# Interface mutations in a minibinder against an Actinomycetes polyketide cyclase/dehydrase

The target is a polyketide cyclase/dehydrase from Actinomycetes.

Target sequence: MRLSDNPTVEVVERLACSPEQAWALVTDIELPTRADGELQRVEWLDGATAVAVGARFRGHNADPRIGEWQTESEIAEVEDGRRWVWCVGSVECPVASWGFEIEPDGDGTVVRQWAKAGTGRSPFTEFIEQHPDKEGAIVAHRMSVWRAGMAANLAMLAELAAARARSATTLG

Starting binder sequence: SEEEERLKELLKKVVRELAETNFLAVAIWMYLYAILGFKDTVLEAVKETGHKGLQKLAKAMVKNPEDDAFLFQ

Computed backbone of the complex, before any changes:
């Protein structure tokens, strides 16, 4: 498995909410900061306020084993109410790209999140250049980590959707 | 081993050249060596460079192996 093959991982979760409610959840870039993970806060850049093609945002990350770092992303694709895609680093040659896709499913909504490895320059690509025999192991590790993180994120969104549905029915 | 010694010398070079200008890149390389099974090599390399900040990071990395991985976001 090589970065040049653009390996991709995806997770799928059904949310007990309408497609409109699911769309509100997956387009709220602050929600992943509530998960137990590296993302601590996120901010829109250059006057952006919401998901739109060309909108940019910055993530602020921390991990006791790595320290603190930032990522910058640009939104490359939006199909309103259905899907959106963002690229880390640049749209032309991303370090990674990520997407959400939703689809109605009876009285609920199926949400798919995916992550695709890119070849954009980073400490990761520089390491592989020095250790080409380690590429397979490193890429496999990244895919496993991304899958676990996305699964946790979608599980959190499912819990939020369920909680909001309980509040709505309680209030009538 | 010969591999461990080669990796240690390469990591020491990376620390010396980049620690002051690109701390994140060095931290990522240390992490990648650690997940590849070279935790002791990382500890030795950073100790031999004398870089106190990276030594603290390497100790945290060894005590808390990759339980939760970071994302690029």

All structures, and all judgments of whether a mutation strengthens, weakens or maintains binding, are computed rather than measured.

## 1. D68E

D68E, in binder helix 5, is expected to leave the affinity of the starting design essentially unchanged. D68 forms a backbone hydrogen bond with target R65, whereas the longer glutamate keeps the negative charge but only grazes that loop residue. The hydrogen bond therefore seems to contribute little. The starting design remains the best design so far.

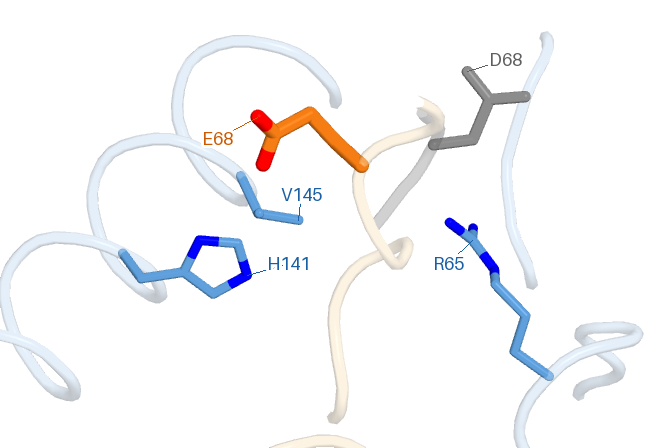
D68E beside target R65, H141 and V145, with the old side chain in gray, the new one in orange and target residues in blue. These views use one predicted model apiece and draw its polar contacts as dashes; some don't hold up in repeat predictions, and the text doesn't count them.

## 2. L32V+I35L

Together, L32V+I35L are expected to reduce affinity greatly, and neither is kept. Both lie in binder helix 2. V32 still meets target F124, F127 and I138, and L35 still rests against target H141, but binder L36 loses contact with target I138. A shorter side chain at 32 and different branching at 35 may loosen the fit to this largely hydrophobic surface, although their effects cannot be separated.

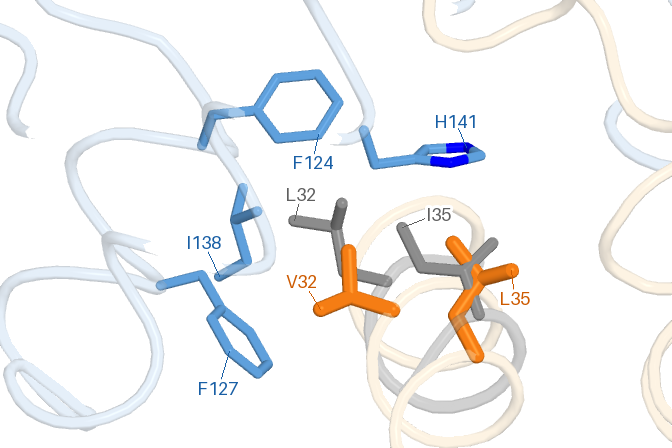
L32V+I35L with target F124, F127, I138 and H141.

## 3. W29Y

A large reduction in affinity is expected from W29Y, so tryptophan stays. From helix 2, W29 hydrogen bonds to the backbone of target P123 and lies against E126, F127 and Q130. Tyrosine contacts target P123, E126 and F127, but gives up Q130 and moves its hydrogen bond to the F127 backbone. In this design, the broader indole and the placement of its NH appear to suit the target helix better.

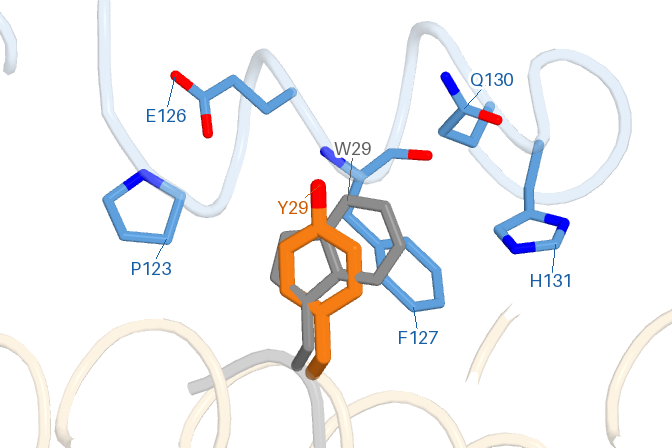
W29Y with target P123, E126, F127, Q130 and H131.

## 4. D68F

D68F is expected to enhance affinity, and the variant becomes the best design so far. The backbone hydrogen bond to target R65 gives way to packing against that residue, plausibly because an aromatic ring pairs well with arginine's flat, charged end.

The binder also shifts on the target. Its F23, F38 and F72 gain contacts with target I66, K134 and H141, respectively, while its A27 and Y31 leave target I66 and its M61 leaves target R65. Some of the benefit may come from this rearrangement.

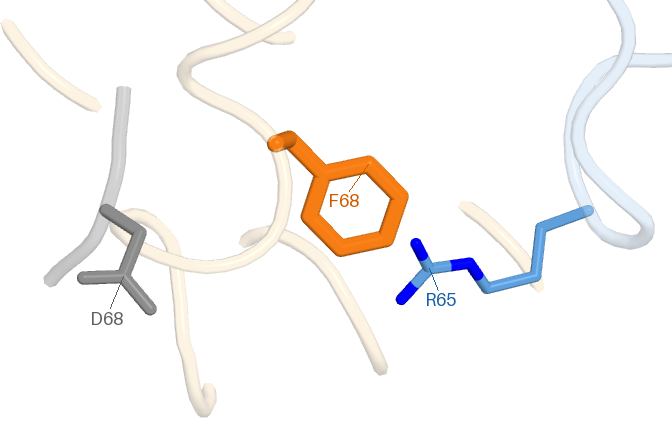
D68F beside target R65, with the old binder superimposed on the new pose.

## 5. W29M+A69I

The pair W29M+A69I is expected to reduce affinity sharply and is discarded. Methionine touches target P123 and F127, but lacks tryptophan's hydrogen bond and its contact with target Q130. In helix 5, A69 sits against target V145, which the bulkier isoleucine hardly reaches. Binder L7 gains target F127, but the binder's A25 and Y33 lose packing with target P123 and H131, and its Y31 loses a hydrogen bond to target H141. Either mutation could be behind this wider loosening.

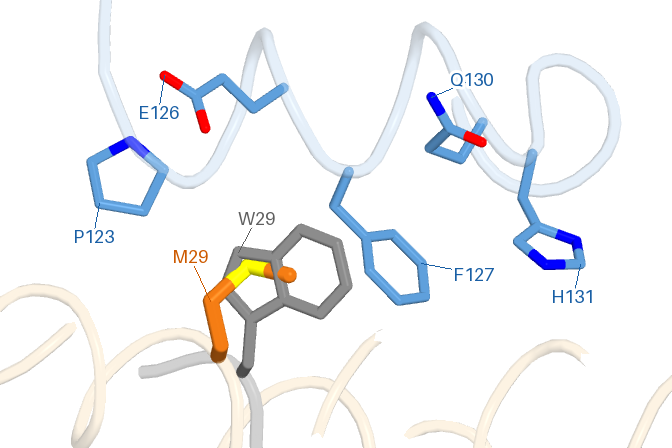
W29M with target P123, E126, F127, Q130 and H131.

## 6. F68R

With F68R, affinity is expected to fall, so F68 is retained. Phenylalanine lies against target R65, whereas arginine makes only glancing contact with target E38, R65 and V145. The pose moves again: binder A27, M61 and N64 regain contacts around target R65 and I66, while binder L10, F23 and A69 lose theirs. Removing the ring and bringing a positive charge near the target's arginine may both be unfavorable.

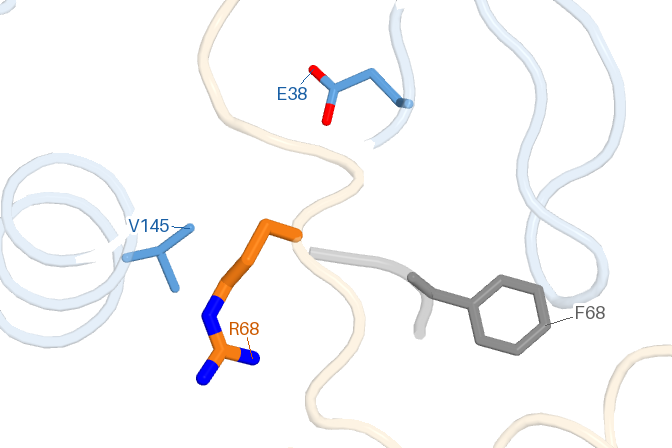
F68R near target E38 and V145, with the old binder superimposed on the new pose.

## 7. W29F

W29F is expected to reduce affinity and is not carried forward. Phenylalanine covers target P123, E126 and F127, but it misses Q130 and has no side-chain donor for the P123 backbone. Binder L71 picks up a contact with target I66. In this background, an aromatic ring alone seems unable to replace all that tryptophan provides.

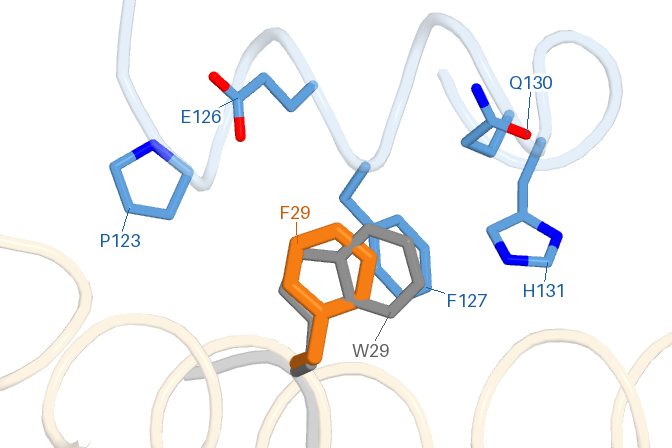
W29F with target P123, E126, F127, Q130 and H131.

## 8. L18R+G53R

Affinity is expected to hold steady with L18R+G53R. Neither original residue has a lasting contact with the target. R18, in helix 1, forms a salt bridge with target E126, and R53, in helix 4, hydrogen bonds to the backbone of target I66. The cost of desolvating and ordering flexible side chains may cancel what these polar contacts offer. The pair is not adopted.

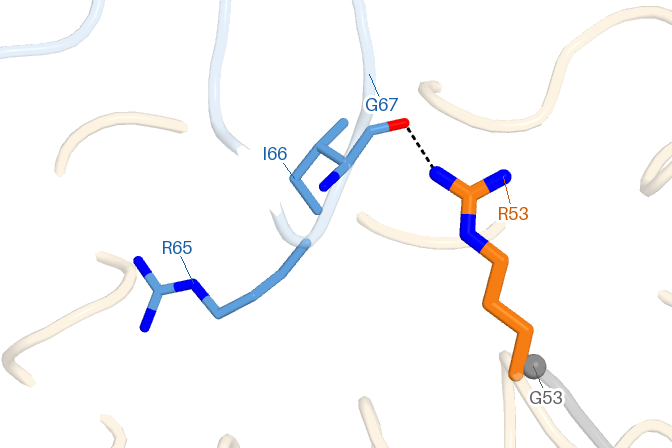
G53R with target R65, I66 and G67.

## 9. L32V+L36M

Reduced affinity is expected for L32V+L36M, and both leucines stay. V32 keeps target F127 and I138 but loses F124, while M36 keeps target F127 and K134 but loses I138. The salt bridge from binder E3 to target K134 and the hydrogen bond from binder W29 to target P123 also disappear. Both variants containing L32V fare poorly, suggesting that leucine's reach matters here, though neither isolates that mutation.

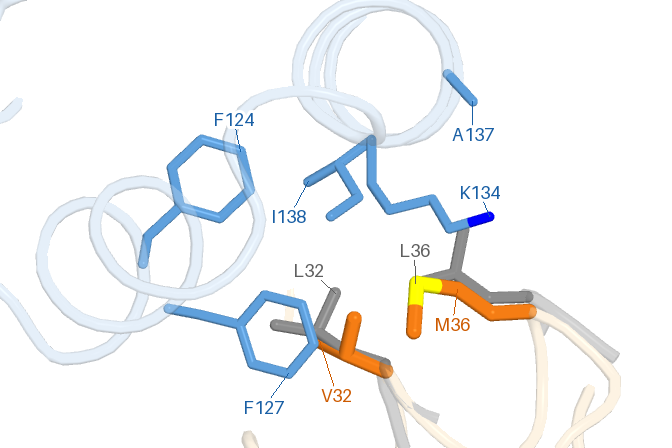
L32V+L36M with target F124, F127, K134, A137 and I138.

## 10. L10Q+A69T

L10Q+A69T is expected to preserve affinity. In helix 1, L10 leans on target Q130, whereas glutamine only brushes Q130 and H131. Threonine maintains alanine's contact with target V145. The leucine contact appears dispensable in this combination, and position 69 seems to have room for a small polar group. The best design so far is unchanged.

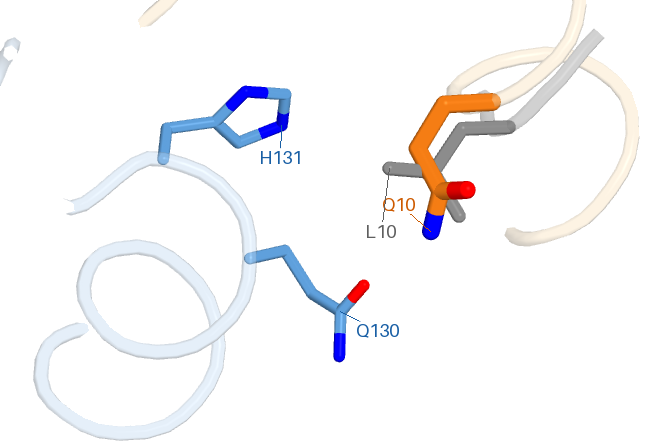
L10Q with target Q130 and H131.

## 11. L7V+L18R

The helix 1 mutations L7V+L18R are expected to enhance affinity, and both join D68F in the best design so far. Valine gives up most of leucine's contact with target H131, while R18 makes a salt bridge to target E126 where leucine had no stable partner. Binder R6 gains a hydrogen bond to target Q130, and binder F38 leaves target K134.

The same salt bridge brings no net gain alongside G53R in trial 8, so it cannot simply be given the credit. The smaller residue at 7 may help helix 1 settle its polar groups against the target.

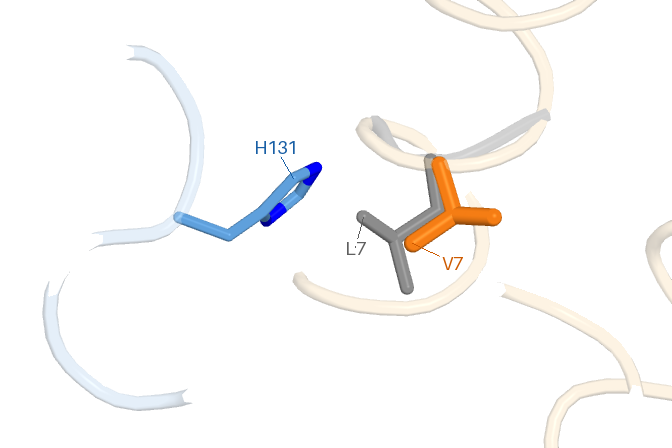
L7V beside target H131.

## 12. L10I

No appreciable change in affinity is expected from L10I, and L10 is kept. Isoleucine contacts target Q130 as leucine does, although binder R6 loses its hydrogen bond to that residue. This suggests that neither the branching at position 10 nor that particular bond is critical.

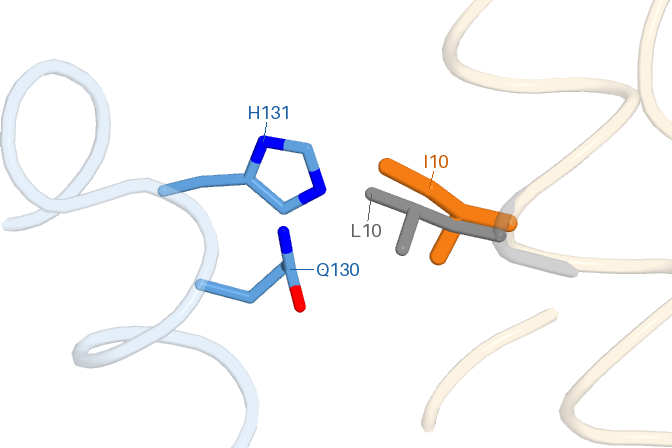
L10I with target Q130 and H131.

## 13. E3Q+V7D

E3Q+V7D is expected to have little effect on affinity and is set aside. Glutamine at 3 removes a salt bridge with target K134, but also relieves a like-charge approach to target D133. D7 hydrogen bonds to target H131, which valine scarcely reaches. Elsewhere, binder W29 and F38 gain contacts with target H131 and K134, and binder Y31 loses its hydrogen bond to target H141. These gains and losses may roughly balance.

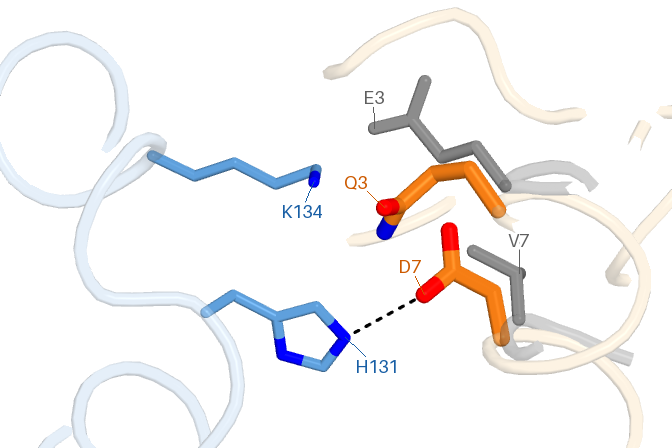
E3Q+V7D with target H131 and K134.

## 14. F23K

Expected affinity stays about level with F23K, in helix 2. Like phenylalanine, lysine lies against target I66, and it adds a hydrogen bond to the backbone of target R65. Binder A27 and L71 also come into contact with target I66. Lysine's hydrocarbon stem can probably stand in for the ring, but with no clear advantage, F23 remains.

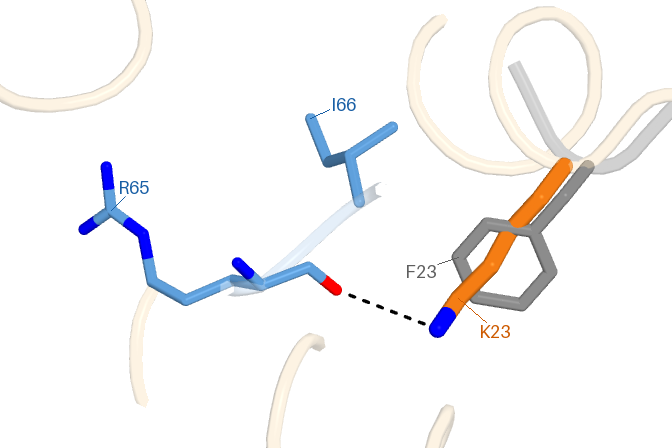
F23K with target R65 and I66.

## 15. W29Y+A69S

The combination W29Y+A69S is expected to maintain affinity and is not adopted. Of tryptophan's target partners, tyrosine retains only F127, while serine preserves the contact with target V145. Binder R6 moves its hydrogen bond from target Q130 to H131.

The contacts do not explain the contrast with the large loss in trial 3. The mutations adopted since then may lessen the dependence on W29, or A69S may compensate.

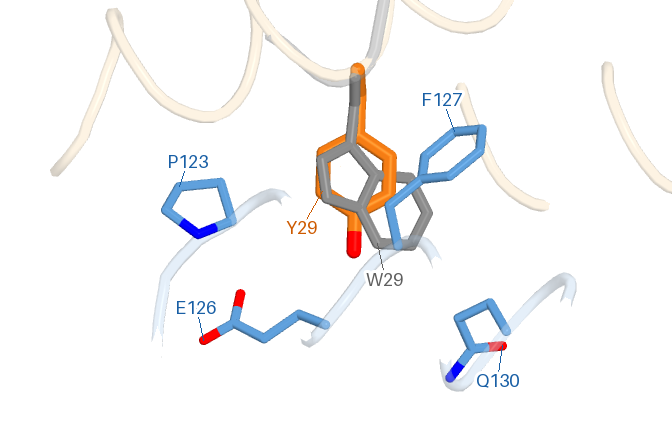
W29Y with target P123, E126, F127 and Q130.

## 16. L24R+W29F

For L24R+W29F, affinity is expected to match that of the best design so far, which stays in place. R24, in helix 2, keeps leucine's contact with target W69 and extends to I66. F29 holds target E126 and F127 but loses Q130 and the bond to P123, and binder I28 and L32 lose target F124. Since W29F alone is unfavorable in trial 7, either R24 or the altered helix 1 may offset its cost.

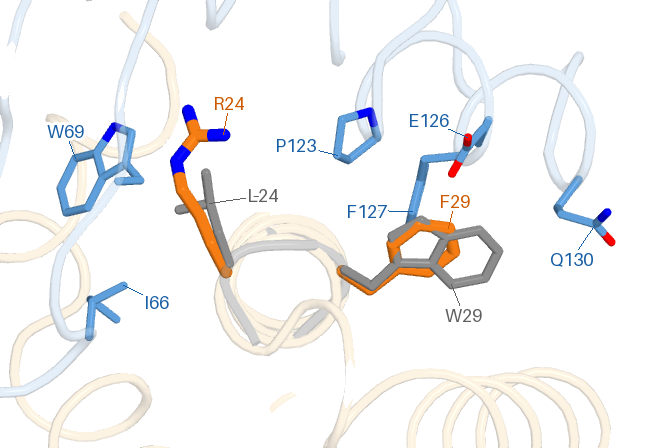
L24R+W29F with target I66, W69, P123, E126, F127 and Q130.

## 17. Y33F

Y33F, in helix 2, is expected to reduce affinity, and tyrosine is retained. The ring still rests against target F127 and H131, but without the hydroxyl it cannot hydrogen bond to H131. Binder R6 and Y31 also lose their bonds to target Q130 and H141. The hydroxyl is the only chemical difference, so its bond probably matters, directly or by steadying the helix.

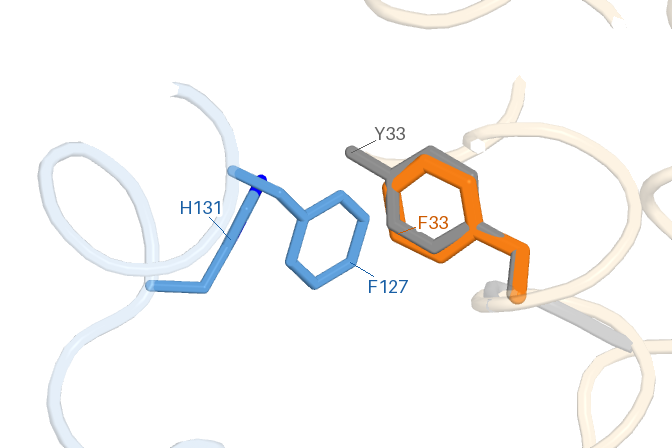
Y33F with target F127 and H131.

## 18. F23L+W29F

F23L+W29F is expected to leave affinity much the same and is not carried forward. Leucine takes over the contact with target I66. F29 meets target P123, E126 and F127, without tryptophan's hydrogen bond or its reach to Q130. As in trials 15 and 16, binder R6 switches from target Q130 to H131, which may help this background accommodate a smaller ring at 29. A contribution from F23L cannot be excluded.

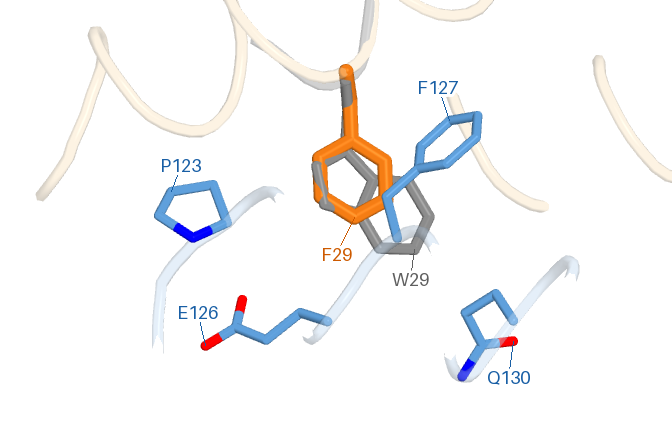
W29F with target P123, E126, F127 and Q130.

## Final design and target preferences

The best design overall is that of trial 11, carrying L7V+L18R+D68F. Its expected affinity is far higher than that of the starting design, and its interface is predicted with confidence.

Final binder sequence: SEEEERVKELLKKVVRERAETNFLAVAIWMYLYAILGFKDTVLEAVKETGHKGLQKLAKAMVKNPEDFAFLFQ

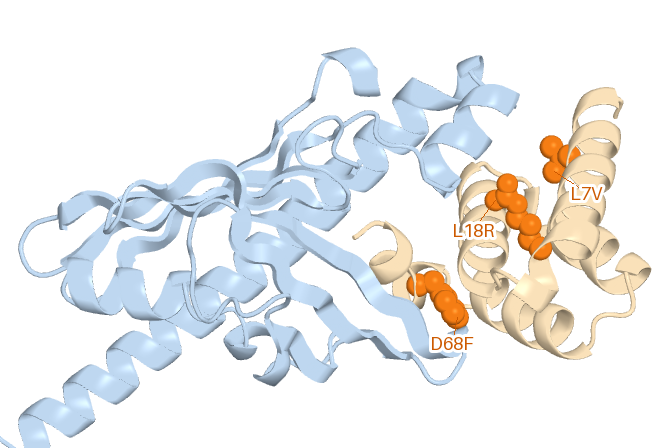
The final complex, with the target in pale blue, the binder in pale orange and side chains that differ from the start as orange spheres.

The predictions favor an interface built on binder helix 2, with I28, L32, I35 and L36 covering target P123, F124, F127, I138 and H141. They favor tyrosine at 33, whose hydroxyl bonds to target H131. Tryptophan is the most dependable choice at 29, as smaller aromatic rings are tolerated only in paired mutations on the final background.

In helix 5, the predictions prefer phenylalanine at 68, against target R65, over the charged residues tried. Nearby, binder F70 contacts target I66 and W69, and binder F72 contacts target F124, H141, R142 and V145, though neither position is varied. Small side chains suit position 69. In helix 1, V7 and R18 are favored as a pair, with the arginine reaching target E126. Binder positions 3, 10, 23 and 24 appear more permissive.

For predicted affinity, the changes to avoid are shortening L32 while altering I35 or L36, removing the Y33 hydroxyl, placing a charge at 68, and combining methionine at 29 with a bulky isoleucine at 69. Extra polar contacts do not reliably help, so the predictions favor preserving the hydrophobic and aromatic fit first.